# Changing a minibinder against a Brevundimonas DUF6968 protein

The target was a DUF6968 domain-containing protein from Brevundimonas, or one domain of it: MTSPVVCERTYQTERDGQVRPVPVRWRKPVPDPRGDWACEYEIEWPDREPRISRAFGVDSVQALYLALQNVASELYTAKPAVFLFEPDDILHLPTAGLEDLESARTKGRS

Its site centred on a helical stretch from Gln62 to Thr77, with Asp36, Arg51, Val58 and the segment from Ala96 to Arg105 also taking part.

The starting binder had 82 residues and met the target through helices 1 and 3: PTLKEQVKALRDRAYALAEEVVKEIFKGISKKAIDSYIAQFRSILSAAKEVYDNAGGDLEIKAIYIETKSAVEHFIYILEQQ

This is the structural model for those sequences.
């Protein structure tokens, strides 16, 4: 049984002049059989199979935090570019240690 | 350096390498560079695992190790998609 969704957000992407949704979901972290915690996340890409993966942590907080971080890096490096409200905006997800992801977006606007 | 200092340094190296990878992806990364970055990530993870294995169950070191492992495995995935 799949654990329930605990947070979600729909991003956007643009290809050939068409804006399409990119829904993202994070599921409730659960204990992993190996003794850690796992947080499943899903990215529904418009032109391919959904990306389903997991982040792991020592507890549910770390698993969730790393899942948020993993989605951030996947979205920031995606082509065509992914945005939340406007092209070139930041994605409002934690990027810990990857400060250039956000800087690349803001510097590109000036 | 202490085991804690060692694993923190390895986490920081993983994030620094990830930042470099992002810049190279935006420039158009070559297959040769991809293979080189993957090898470097694997080396960082191997070193971090060794520190973790010697840490006697220290929870802070475990948390930093898992963070390092997550970054390494995730950026290897990103590189493999290029």
């Amino acid at each position: 049984m799949t654990s329930p969704v605990v947070c979600e957000r729909t991003y956007q992407t643009e290809r050939d002049g068409q804006v399409r949704p990119v829904p993202v979901r994070w599921r409730k972290p659960v204990p992993d059989p190996r003794g850690d915690w796992a947080c499943e996340y899903e990215i529904e890409w418009p032109d391919r199979e959904p990306r389903i993966s997991r982040a792991f942590g020592v507890d549910s907080v770390q698993a969730l935090y790393l899942a948020l971080q993993n989605v951030a890096s996947e979205l920031y490096t995606a082509k065509p570019a992914v945005f939340l409200f406007e092209p070139d905006d930041i994605l409002h997800l934690p990027t810990a240690g990857l400060e250039d992801l956000e800087s690349a977006r803001t510097k590109g606007r000036s | 350096p202490t085991l804690k200092e060692q694993v923190k340094a390895l986490r920081d190296r993983a994030y620094a390498l990830a930042e470099e990878v992002v810049k190279e992806i935006f420039k158009g990364i070559s297959k040769k560079a991809i293979d080189s970055y993957i090898a470097q990530f694997r080396s960082i993870l191997s070193a971090a695992k060794e520190v973790y294995d010697n840490a006697g169950g220290d929870l802070e070191i475990k948390a930093i190790y898992i963070e390092t492992k997550s970054a390494v495995e995730h950026f290897i995935y990103i590189l493999e998609q290029q």

All structures and binding outcomes were computed, not measured. Each candidate was made from the incumbent, the best design so far, and compared with it.

Candidate 1. E67F/F75N was flagged for a large drop in predicted affinity and was discarded. On binder helix 3, Phe67 packed against target Gln62, Tyr65 and Leu66, where glutamate had hardly made contact. Asn75 lost phenylalanine's packing against target Ser73 and Leu98. Either change could have been responsible.

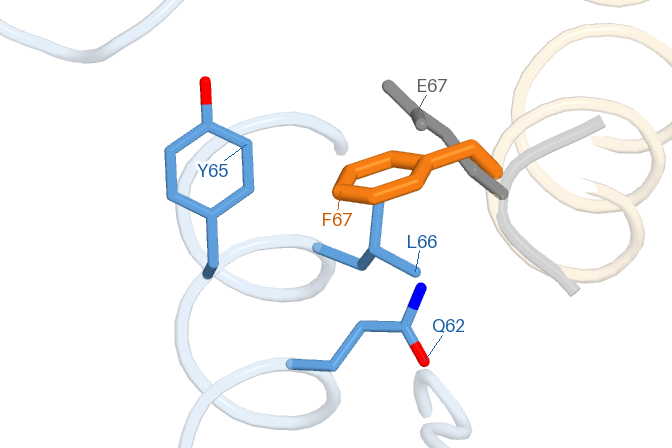
E67F beside target Gln62, Tyr65 and Leu66, with the old side chain gray, the new orange and target residues blue. Each close-up shows one of several predicted models, with close polar atoms joined by dashes; the text follows the consensus of the predictions, so the two can differ.

Candidate 2. V22F/A63I seemed to leave predicted affinity intact and was not kept. On helix 1, valine had touched target Leu101, and Phe22 added Tyr76, Thr77 and Ala104. On helix 3, Ile63 retained alanine's contacts with target Val58 and Gln62. Broader packing brought no evident gain.

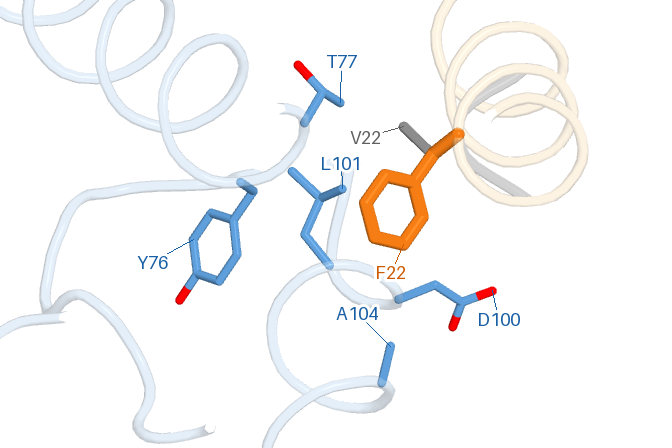
V22F among target Tyr76, Thr77, Leu101 and Ala104.

Candidate 3. The K23R/Y77K mutant was expected to bind less avidly than the incumbent, which stayed. Binder Arg23 kept the salt bridge to target Asp100 but lost its packing there. Binder Tyr77 had lain against target Arg51 and Glu74, hydrogen-bonding to the arginine. Lysine traded those contacts for a positive charge beside Arg51, a likely repulsion.

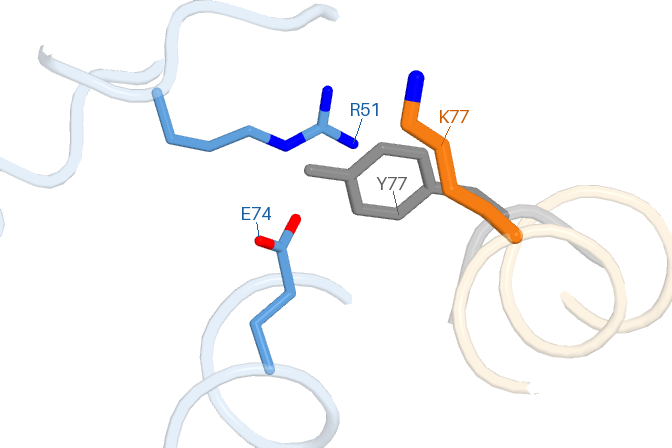
Y77K beside target Arg51 and Glu74.

Candidate 4. As a variant of the incumbent, V22E/K62E was a far weaker predicted binder and was dropped. Binder Lys62 had formed a salt bridge with target Asp36, whereas Glu62 set two acids together. Binder Glu22 still touched target Leu101, putting charge against a hydrophobic side chain. Both mismatches plausibly contributed.

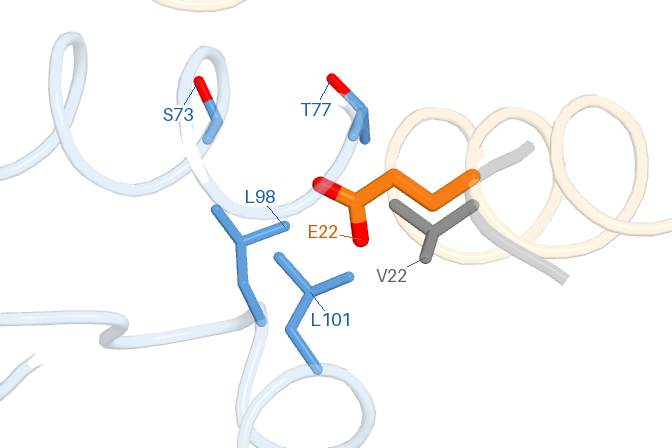
V22E among target Ser73, Thr77, Leu98 and Leu101.

Candidate 5. Introduced into this binder, A18K/Y77W was a large improvement in predicted binding and became the incumbent. On helix 1, Ala18 had only grazed target Leu98; the longer lysine packed against it and hydrogen-bonded to the backbone of target Ala96. Binder Trp77 lost tyrosine's hydrogen bond but still covered target Arg51 and Glu74. Lysine's reach, the broader ring or both may have helped.

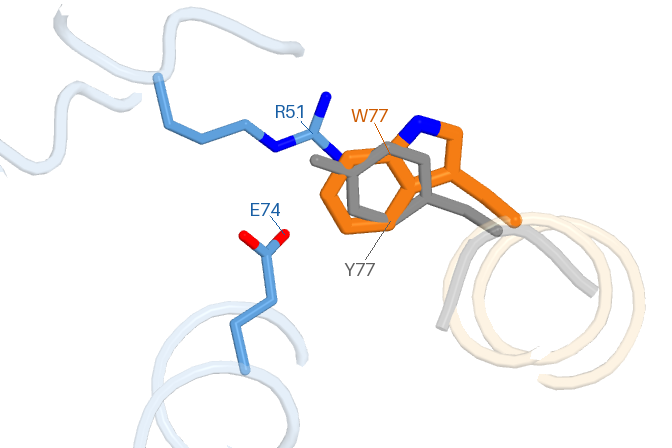
Y77W beside target Arg51 and Glu74.

Candidate 6. I25F/W77Q registered a steep fall in predicted affinity and was rejected. On helix 1, Phe25 lost most of isoleucine's contact with target Thr77. Binder Gln77 hydrogen-bonded to target Arg51 but gave up the ring's packing there and on Glu74. New hydrogen bonds apparently could not replace the lost packing.

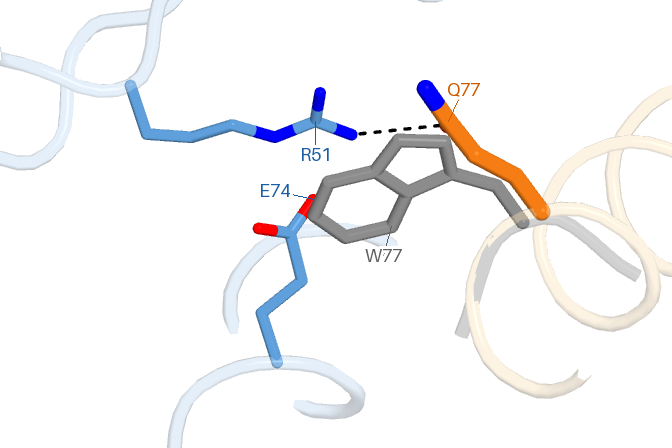
W77Q beside target Arg51 and Glu74.

Candidate 7. E67W/S70A seemed to diminish predicted affinity greatly and was discarded. Both helix 3 positions went from brushing target Leu66 to packing against it, yet binder Lys18 and Glu19 lost their packing on target Leu98. As in candidate 1, a bulky ring at binder position 67 may have disturbed the overall fit.

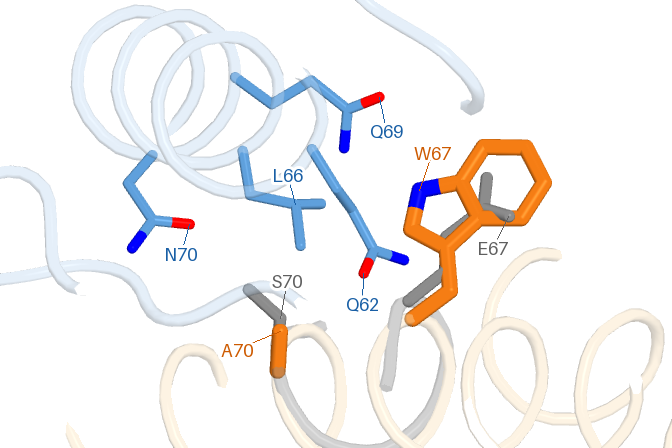
E67W/S70A near target Gln62, Leu66, Gln69 and Asn70.

Candidate 8. The Y15V/V22W mutant was expected to bind far less avidly and was set aside. On helix 1, Tyr15 had rested on target Ala96 and Gly97, a loop the shorter valine scarcely reached. Binder Trp22 kept target Leu98 but exchanged Thr77 for Leu101. Lost loop coverage or excess bulk could have explained the fall.

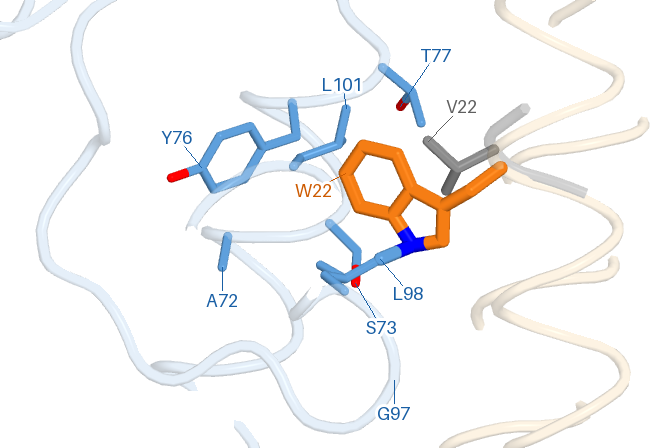
V22W among target Tyr76, Thr77, Leu98 and Leu101.

Candidate 9. I66K/Q82M was modelled as about equally effective, so the incumbent remained. Binder Ile66 had packed against target Gly57 and Val58. Lysine kept Val58 and formed a salt bridge with target Asp36, perhaps an even trade. Neither residue at the binder's terminal position 82 made lasting contact.

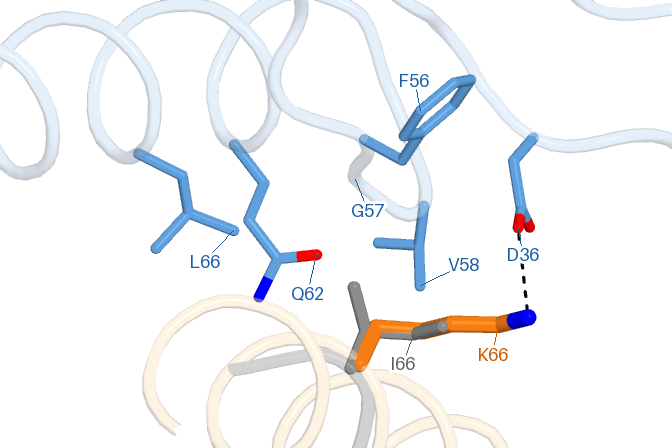
I66K near target Asp36, Gly57 and Val58.

Candidate 10. F26R/S70A was a setback for predicted binding and was not kept. On helix 1, Arg26 exchanged phenylalanine's packing on target Leu101 for a hydrogen bond to the backbone of target Tyr76. It also approached target Arg105, probably unfavorably, and binder Lys23 lost its salt bridge. Binder Ala70, like serine, made only marginal contact.

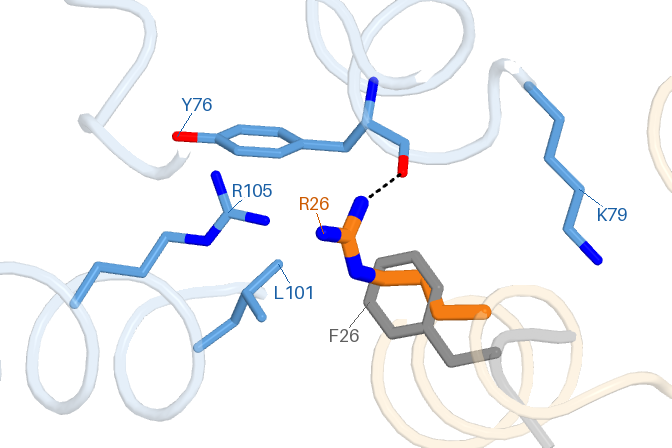
F26R among target Tyr76, Lys79, Leu101 and Arg105.

Candidate 11. E19K/A63E was flagged for lower predicted affinity and was dropped. Despite nearby acids, binder Glu19 had hydrogen-bonded to the backbone of target Asp100 and Leu101. Lysine gained a salt bridge to Asp100 but lost those bonds and some packing. Binder Glu63 kept alanine's contacts while placing charge against hydrophobic target Val58, another possible cost.

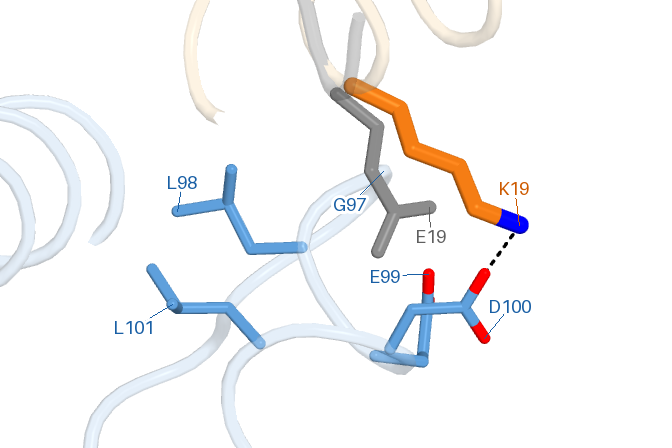
E19K beside target Gly97 through Leu101.

Candidate 12. A63M/H74N seemed to enhance predicted affinity and became the incumbent. Binder Met63 kept alanine's contacts and added packing on target Gln62, perhaps because its flexible, nonpolar chain reached further. The smaller Asn74 retained histidine's packing on target Asn70 and hydrogen bond to target Glu74, while binder Ser70 gained a hydrogen bond to target Asn70. Neither change was tested alone.

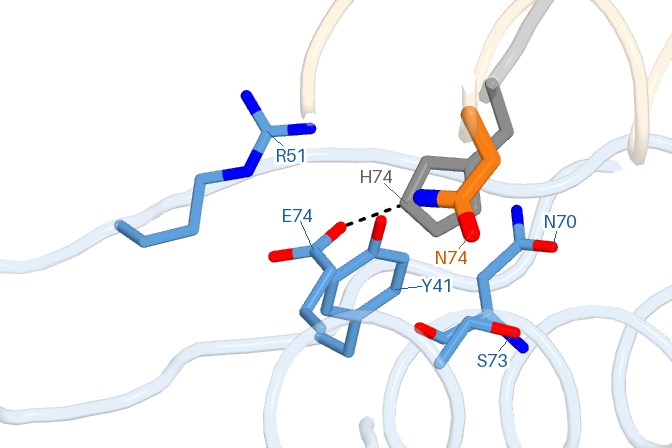
H74N near target Asn70, Ser73 and Glu74.

Candidate 13. The F26L/F75M mutant was expected to bind more avidly than the incumbent and replaced it. Binder Leu26 only skimmed target Leu101, where phenylalanine had packed, and Met75 lost contact with target Ser73. These losses did not explain the gain. Hydrogen bonds gained elsewhere, from binder Tyr15 and Lys18 to target Gln69 and Ser73 respectively, suggested that helix 1 had settled better.

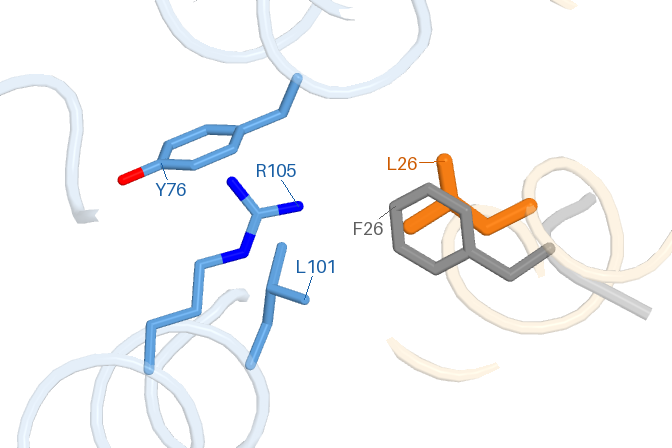
F26L near target Tyr76, Leu101 and Arg105.

Candidate 14. As a variant of the incumbent, N74L/W77H was a comparable predicted binder and was not adopted. Binder Leu74 replaced a hydrogen bond to target Glu74 with packing. His77 kept tryptophan's contact with target Arg51 but not Glu74, so the leucine may have compensated for the smaller ring.

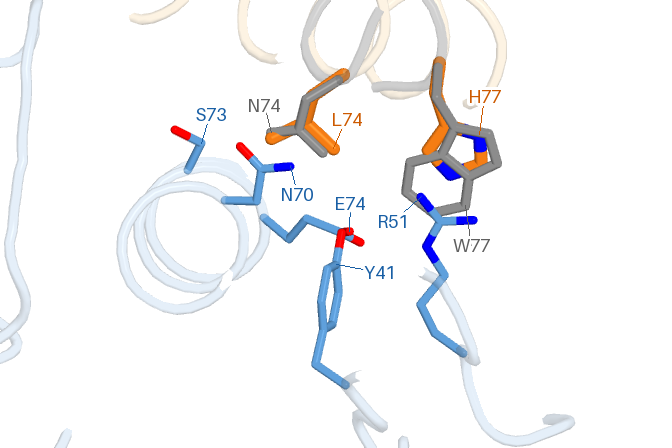
N74L/W77H near target Arg51, Asn70 and Glu74.

Candidate 15. Introduced into this binder, E19K/S70A was roughly neutral for predicted binding and was not kept. Binder Lys19 again traded hydrogen bonds to the target backbone for a salt bridge with Asp100. Ala70 kept packing on target Leu66 but lost serine's bond to target Asn70. This hinted that A63E had hurt candidate 11, although the incumbents differed.

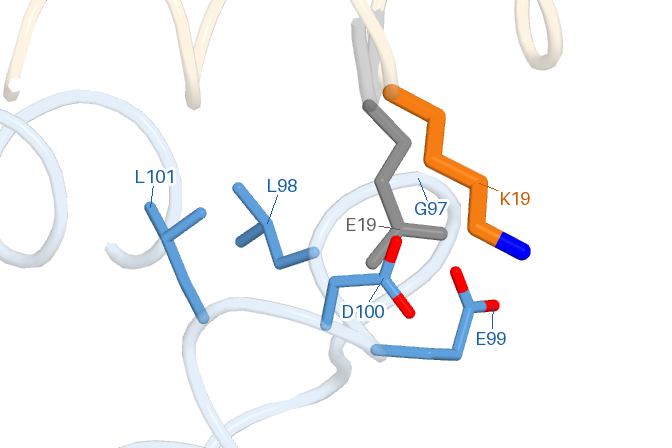
E19K near target Gly97, Glu99, Asp100 and Leu101.

Candidate 16. E67S/W77Y registered essentially flat predicted affinity, and the incumbent stayed. Binder Ser67 hydrogen-bonded to target Gln62, which glutamate had only grazed. Tyr77 covered target Arg51 and Glu74 as tryptophan had, suggesting that either ring could serve.

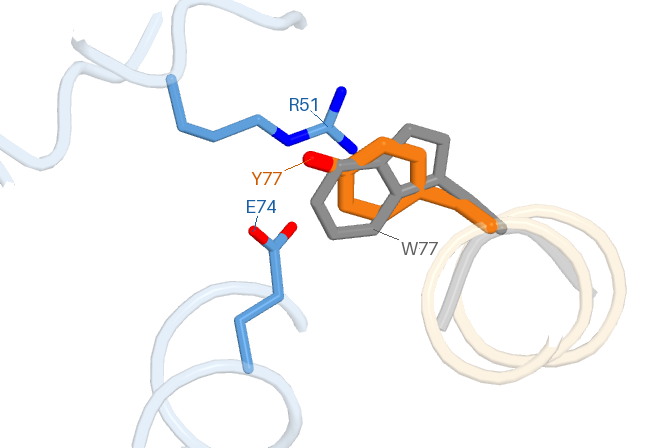
W77Y beside target Arg51 and Glu74.

Candidate 13 was the best overall, carrying A18K/F26L/A63M/H74N/F75M/Y77W. It was predicted to bind far better than the start, with a confidently modelled interface: PTLKEQVKALRDRAYALKEEVVKEILKGISKKAIDSYIAQFRSILSAAKEVYDNAGGDLEIKMIYIETKSAVENMIWILEQQ

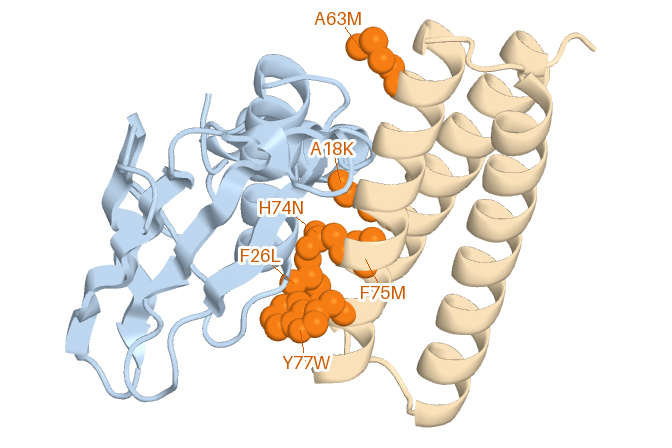
The final complex, with the target pale blue, the binder pale orange and side chains that differ from the start as orange spheres.

On binder helix 1, the predictions favored an aromatic Tyr15 and a long Lys18 against the target's Ala96 to Leu98 loop. Glu19 bonded to the adjoining target backbone, though lysine could be tolerated, and positive Lys23 paired with target Asp100. Aliphatic Val22 and Ile25 covered target Thr77.

On binder helix 3, they favored positive Lys62 facing target Asp36, nonpolar residues at 59, 63 and 66 around target Val58, and a ring at 77 against target Arg51. Small Ser70, Asn74 and nonpolar Ile78 lined the target's central helix. Binder positions 26 and 75 did not need rings.

Because changes came in pairs, the cautions remained inferences. The predictions argued against like charges near target Asp36, Arg51 or Arg105 and, on the binder, against acids at 22 or 63, bulky rings at 67, and losing the ring at 15 or 77.